# Side-chain requirements of a minibinder against a Mycobacteriales thioesterase

The target is a thioesterase from Mycobacteriales.

Target sequence: MTVVPVVRSAEPGRVVMSSPKWPGVHNHIGTFHAIAMCNIAEAAMGVLMEVTVQPSHQWIPKGMAVDYLAKAPSSLTATATIEPIDFGTISDGTDVVVTVSITDKNGNEVVNARITTWVRPKN

Starting binder: SEIDENMREFIRLALTLTAKKEGNPDEEKIEKHFEEVVKEIEKKGFFSPAELFFYARSSFLQNN

All structures and binding effects below are computed, and only experiments could confirm them.

## The interface along helices 1 and 3

Each mutant is built on and compared with the reference, the best design so far, which is initially the starting binder. The first is F10H+K21E+P49L+F54L. Binder Phe10 rests on target Val4, Pro5, Val7 and Val47, while Lys21 lies against target Glu50 and Val53 and hydrogen-bonds to the His57 backbone. Binder Pro49 touches target Pro5 and Pro23, and Phe54 touches target Met45 and Trp59. The mutant ranks far lower, with no reliably placed complex. Weaker hydrophobic packing and a new negative charge beside target Glu50 could both contribute.

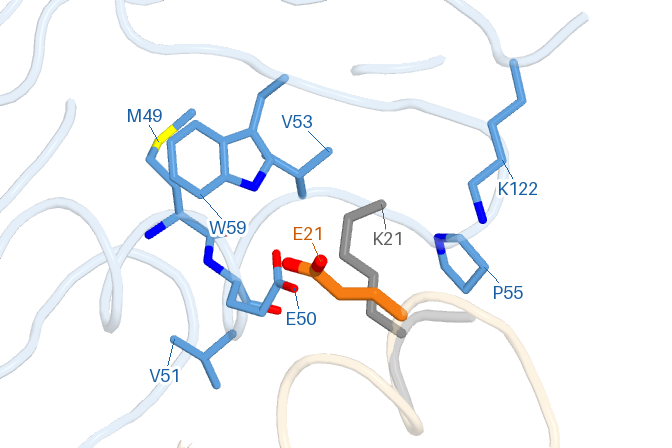
K21E overlaid on the reference pose near target Glu50, Val53 and Lys122, with the old side chain gray, the new one orange and target residues blue. Each close-up shows one of several predicted models, with close polar atoms joined by dashes; the text follows the consensus of the predictions, so the two can differ.

L17M+P49R+A50Q+L52T again replaces Pro49. It also alters binder Leu17, which meets target Val47, Glu50 and Val51; Ala50, which sits against target Asn39, Glu42 and Ala43; and Leu52, which touches target Val4. The modelled interface deteriorates severely, leaving the binder's position uncertain. Long polar side chains may fit poorly where compact Pro49 and Ala50 approach the target.

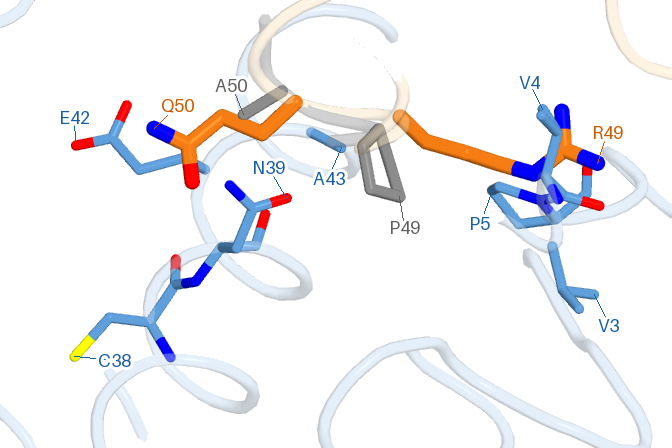
P49R and A50Q overlaid on the reference pose near target Pro5, Asn39, Glu42 and Ala43.

L13V+K21R+E22L+P49N combines edits at Lys21 and Pro49 with changes to binder Leu13, which contacts target Val7, and Glu22, which forms a salt bridge with target Lys122. It ranks much lower. Arg21 gains a salt bridge to target Glu50 and Asn49 bonds to the target Val3 backbone, but Val13 and Leu22 only graze their partners. Binder Ser48 also loses its hydrogen bond to target Asn39. The losses apparently outweigh the gains.

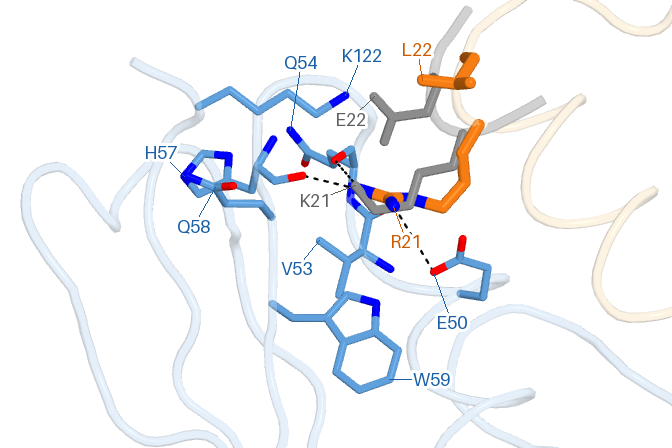
K21R and E22L near target Glu50, Val53, His57 and Lys122.

In M7H+T18Y+F47L, the affected binder residues are Met7, lying on target Thr2 and Val4; Thr18, hydrogen-bonded to target Glu50; and Phe47, which brushes target Thr2. The ranking falls steeply, and no dependable pose emerges. Tyrosine may be too large for the threonine's site, though the edits cannot be separated.

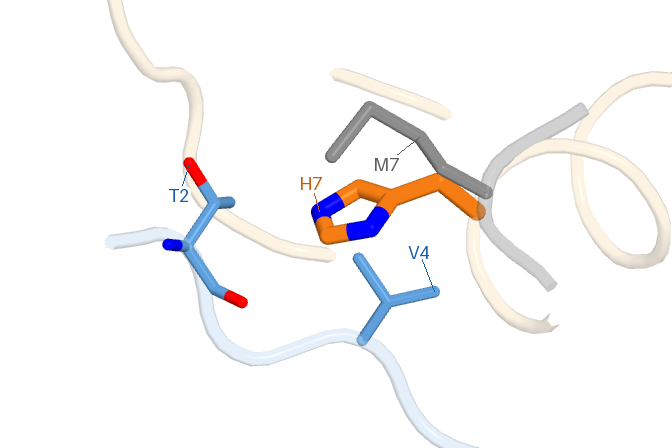
M7H beside target Thr2 and Val4.

## Helix 1 and the aromatic contacts

E22D keeps the charge of the binder residue paired with target Lys122 but shortens it by one carbon. This mutant ranks lower. Asp22 makes no lasting target contact, and the hydrogen bonds from binder Thr18 to target Glu50 and from binder Lys21 to the target His57 backbone disappear. Reach seems to matter along with charge, perhaps because the salt bridge steadies this end of helix 1.

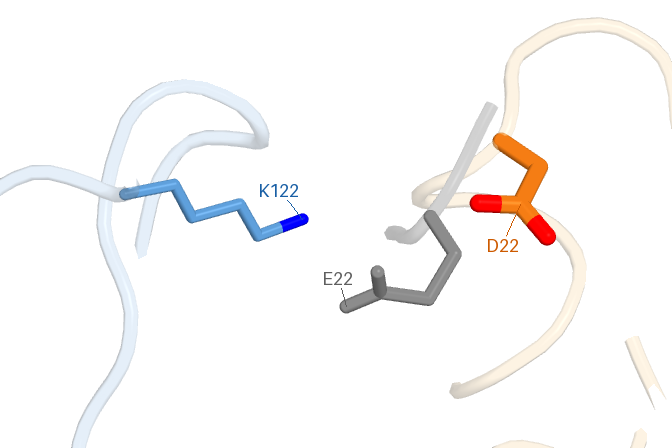
E22D with target Lys122.

F54A removes the helix 3 ring that lies against target Met45 and Trp59. The modelled interface deteriorates sharply, and the binder no longer docks convincingly. A methyl group probably cannot cover the nonpolar surface that phenylalanine buries.

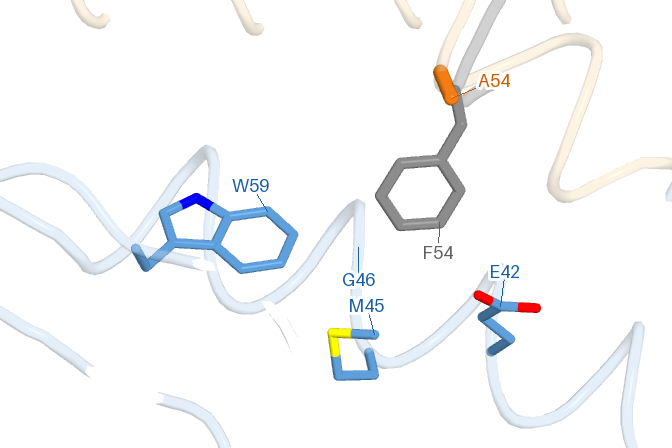
F54A near target Glu42, Met45, Gly46 and Trp59.

A14T enlarges a helix 1 residue that has no regular contact with the target. The mutant ranks higher and becomes the reference. Thr14 also stays clear of the target, but binder Phe53 now reaches target Trp59, and binder Phe54 reaches target Pro61. The effect is probably indirect, perhaps through a small shift in how the binder's helices sit together.

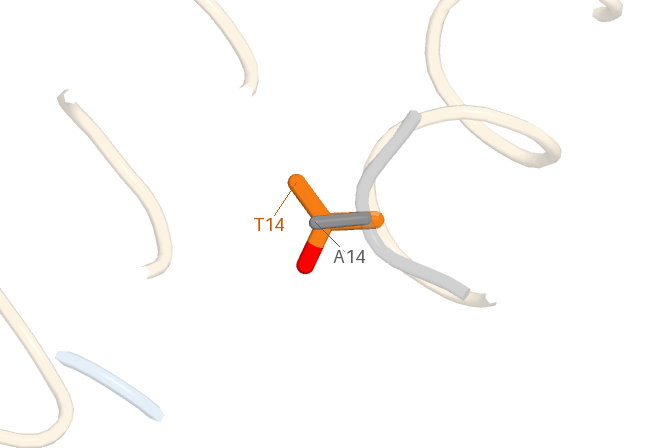
A14T, with no target residue near enough to draw.

F10N puts a small amide in place of the binder ring resting on target Val4, Val7 and Val47. A large drop in rank follows, with no trustworthy pose. Valine side chains offer asparagine no hydrogen-bond partners, so this patch likely needs a sizeable nonpolar group.

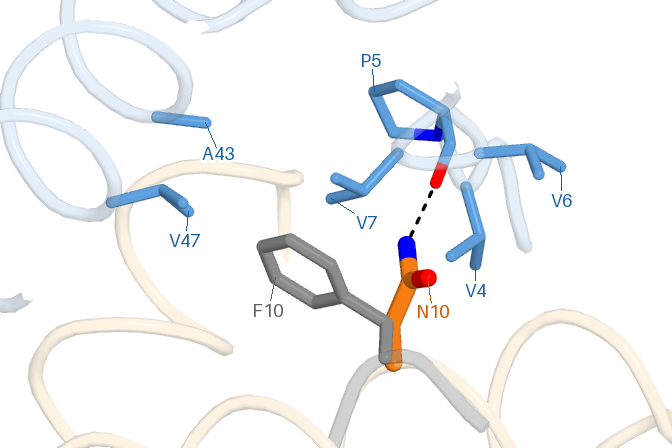
F10N among target Val4, Pro5, Val7 and Val47.

E22R reverses the binder's charge in the salt bridge with target Lys122. It ranks far lower. Arg22 sits near the like-charged lysine, and binder Lys21 loses its hold on target Val53 and the His57 backbone. Repulsion may add to the cost of the missing bridge, consistent with the milder decline for aspartate.

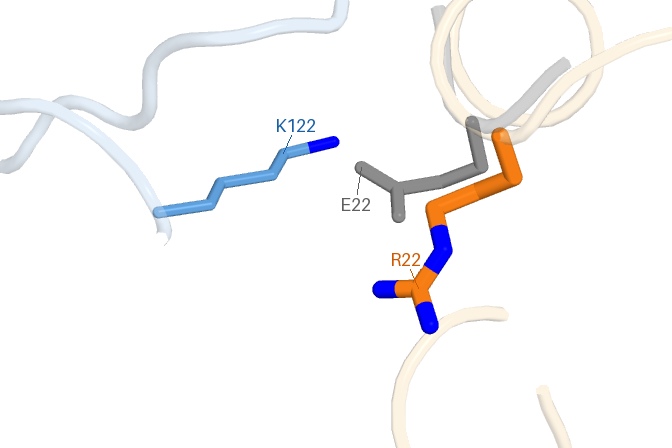
E22R with target Lys122.

## The loop at position 48 and helix 3

S48T adds a methyl group to the binder loop residue that hydrogen-bonds to target Asn39. The ranking is essentially unchanged, and the reference keeps serine. Thr48 preserves the bond and adds packing against Asn39, which suggests that the site accepts either small hydroxyl side chain.

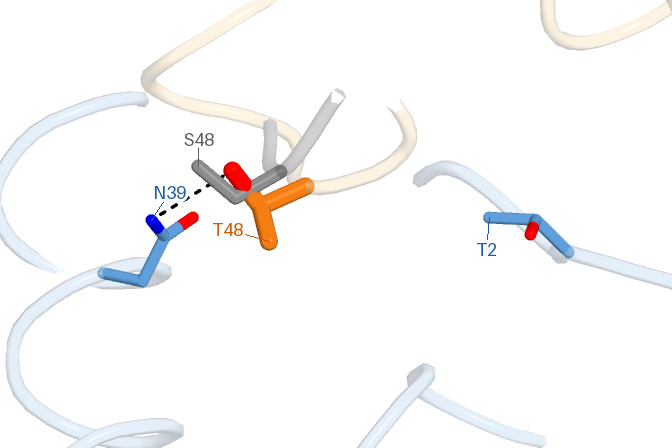
S48T near target Thr2 and Asn39.

F54L substitutes an aliphatic side chain for the binder ring, which in this reference touches target Glu42, Trp59 and Pro61. The modelled interface deteriorates greatly. Leu54 holds no consistent target contact, and binder Ala50 loses its backbone hydrogen bond to target Asn39. Taken with F54A, this suggests that hydrophobicity is insufficient without the ring's reach and flat face.

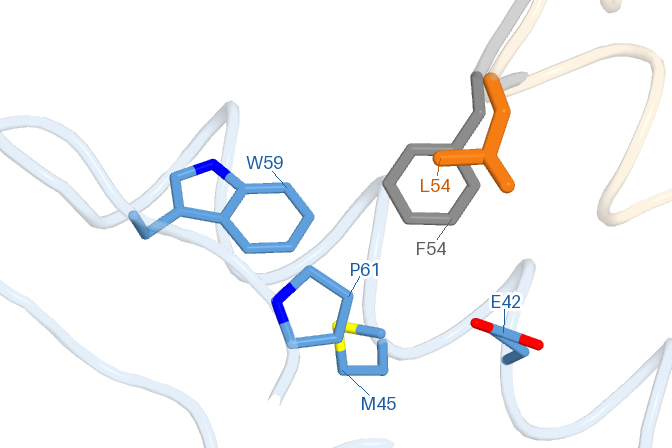
F54L near target Glu42, Met45, Trp59 and Pro61.

F10W+K21T+A50H+F53H alters binder Phe10 on the target's valine patch, Lys21 beside target Glu50, Ala50 against target Asn39 and Glu42, and Phe53 across target Gly46, Val47, Glu50 and Trp59. It ranks much lower and yields no credible complex. Larger rings at positions 10 and 50 may crowd the surface, while threonine probably cannot span lysine's contacts.

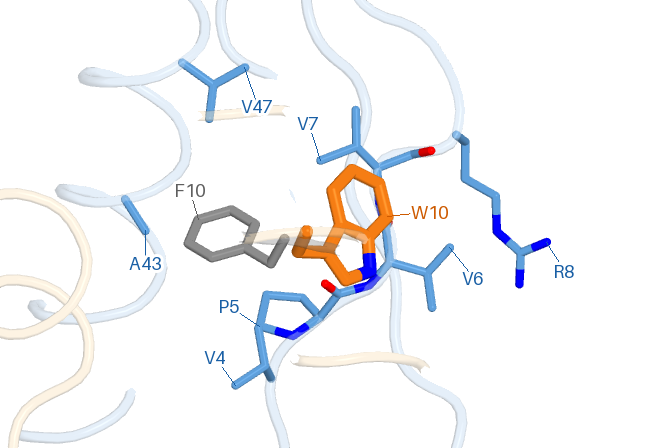
F10W overlaid on the reference pose near target Val4, Pro5, Val7 and Val47.

T18S+S48G+F53G trims the binder's hydrogen-bond partners for target Glu50 and Asn39, along with the ring over target Gly46 and Val47. The mutant falls far below the reference, with its placement unresolved. Glycine removes both a hydroxyl and a broad packing surface, and it may also loosen helix 3.

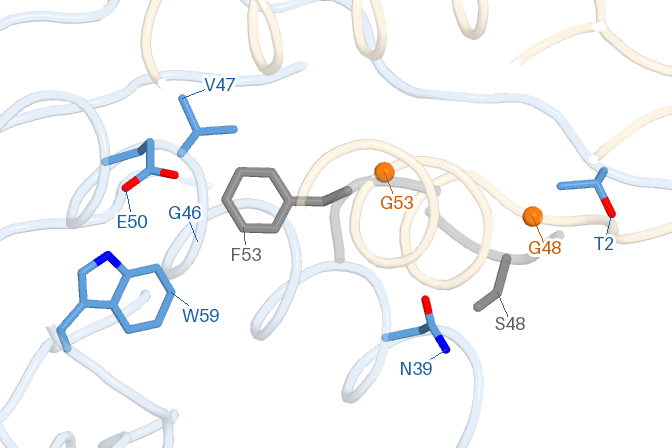
F53G and S48G overlaid on the reference pose near target Asn39, Gly46, Val47 and Trp59.

F46L+F53L+F54L+R57L replaces binder Phe46, in marginal contact with target Thr2, and both helix 3 rings next to target Trp59. It also removes binder Arg57, which forms a salt bridge with target Glu50 and bonds to the Trp59 backbone. The rank is far lower, and the prediction settles on no clear pose. F54L is already costly alone, so the other edits' shares remain unknown.

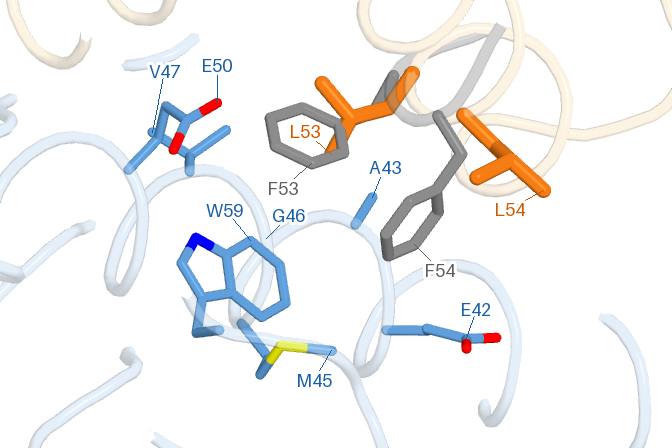
F53L and F54L overlaid on the reference pose near target Met45, Gly46, Val47 and Trp59.

## The periphery of the interface

I3L+D4S+E28K+N64Q changes binder residues near both termini and in helix 2, none in sustained contact with the target. It ranks higher, and all four edits carry forward. The new residues make no steady contacts either, so the interface does not explain the gain. The binder's net charge becomes less negative, but any role for this is untested.

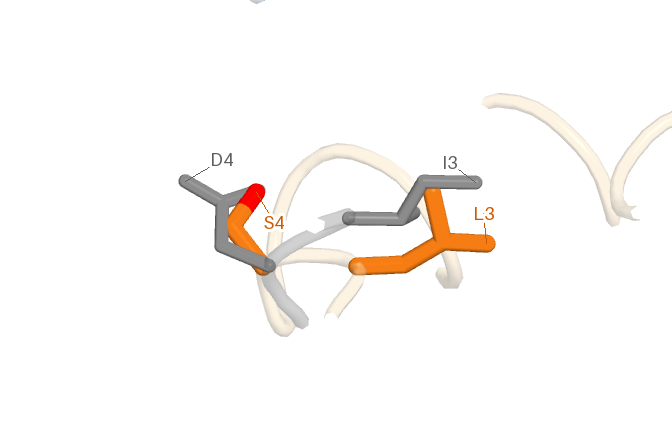
D4S and I3L, with no target residue within drawing range.

I11V+S48T+S59Y revisits the binder serine bonded to target Asn39 and changes Ile11 and Ser59, which lack stable target contacts. The modelled interface improves, making this mutant the reference. Thr48 again bonds to and packs against Asn39, while Val11 and Tyr59 remain out of contact. S48T alone was neutral earlier, so the gain can be assigned only to the combination.

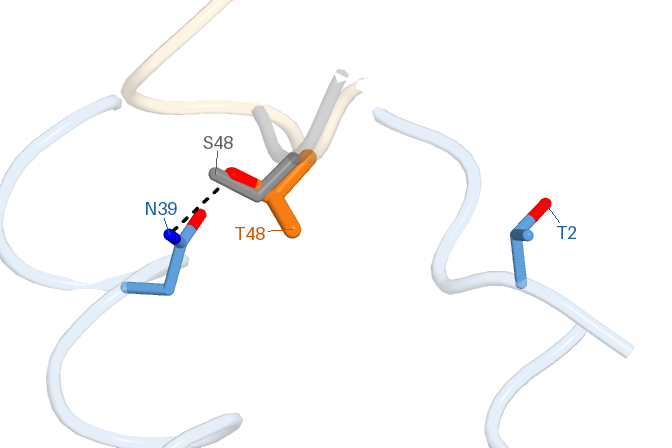
S48T beside target Thr2 and Asn39.

N6T+M7Q+F46M+Q62E mainly concerns binder residues facing the target's N-terminal segment. Asn6 touches target Val4 and Val6, Met7 and Phe46 skim target Thr2, and Gln62 makes no persistent contact. The mutant ranks higher and replaces the reference. Thr6 keeps only Val4, Gln7 makes glancing contact, and Met46 and Glu62 stay off the target. Some packing on target Glu50 and Glu42 is also lost, so the contacts leave the improvement unexplained.

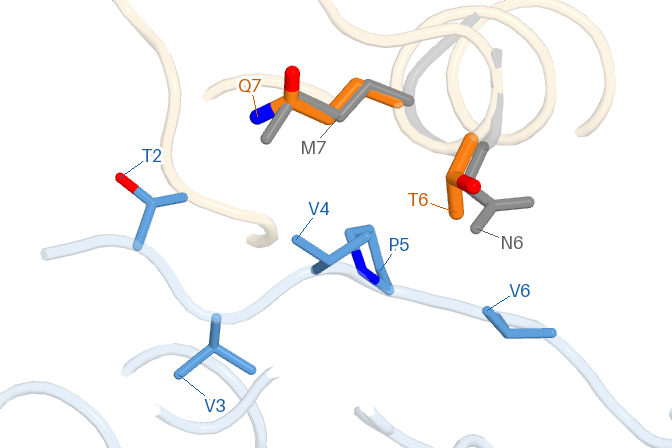
N6T and M7Q along target residues Thr2 to Val6.

## The polar network around target Glu50 and Lys122

K21R+E22Q+P49V edits binder Lys21, bonded to the target His57 backbone; Glu22, paired with target Lys122; and Pro49, resting on target Val3 and Pro5. It ranks lower and is not kept. Arg21 adds a salt bridge to target Glu50 and further hydrogen bonds to the target backbone, while Val49 reaches target Trp22, Asn39 and Ala43. However, Gln22 offers Lys122 only a hydrogen bond, and binder Phe10 slips off target Pro5. The richer contacts may not repay the lost charge pair, in line with the single edits at position 22.

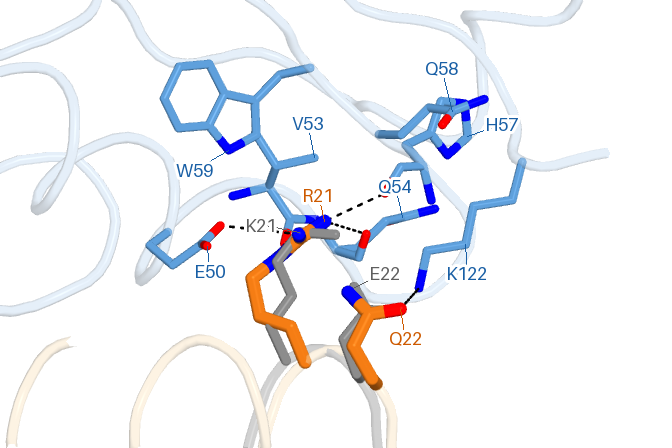
K21R and E22Q near target Glu50, Val53, Gln54, His57 and Lys122.

T18N+E22W+R57I replaces binder Thr18 and Arg57, both bonded to target Glu50, and Glu22, the partner of target Lys122. The modelled interface deteriorates drastically, with no well-defined docking. Tryptophan and isoleucine cannot form the salt bridges, which probably leaves the target's charges poorly compensated.

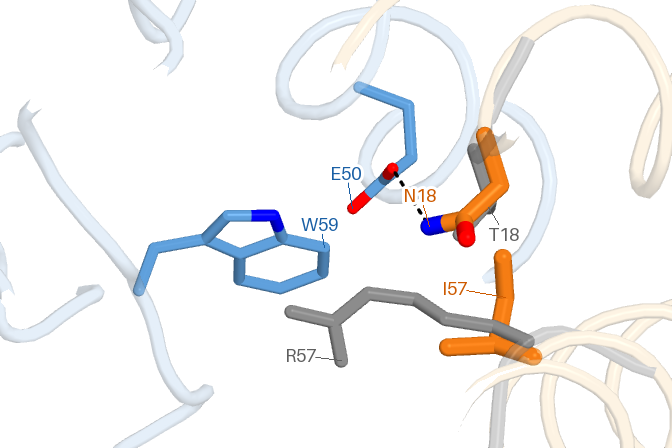
R57I and T18N overlaid on the reference pose near target Glu50 and Trp59.

## What the predictions favor at this interface

The best design is the reference produced by N6T+M7Q+F46M+Q62E, which also carries A14T, I3L+D4S+E28K+N64Q and I11V+S48T+S59Y. It ranks far above the starting binder, and its interface is predicted with confidence.

Final binder: SELSETQREFVRLTLTLTAKKEGNPDEKKIEKHFEEVVKEIEKKGMFTPAELFFYARSYFLENQ

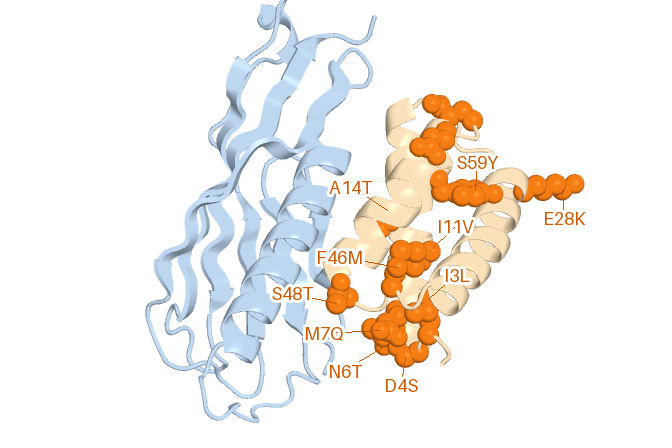
The final complex, with the target pale blue, the binder pale orange and side chains that differ from the start as orange spheres.

The predictions favor a binder that covers the target's nonpolar surface with aromatic rings. Binder Phe10 lies on target Pro5, Val7, Met17 and Val47, Phe53 spans target Gly46, Val47, Glu50 and Trp59, and Phe54 meets target Trp59 and Pro61. Single edits support positions 10 and 54, whereas Phe53 is changed only in combinations. Binder Leu13 and Leu17 extend the cover to target Val7 and Val51.

The polar contacts appear to need matching charge and length. The clearest case is a glutamate at binder position 22 to reach target Lys122. Target Glu50 is met by the hydroxyl of binder Thr18 and by the long basic side chains of Lys21 and Arg57, which also bond to the target backbone. At target Asn39, the models accept serine or threonine at binder position 48, followed by compact Pro49 and Ala50. Apart from position 48 and Glu22, these polar and compact residues are never varied alone, so their requirements are less certain.

The predictions disfavor a small polar residue at binder position 10, alanine or leucine at 54, and a shorter or positive side chain at 22. Extra contacts do not by themselves raise the rank. The predicted gains come from edits at the rim or away from the target, with the aromatic residues and salt bridges left in place.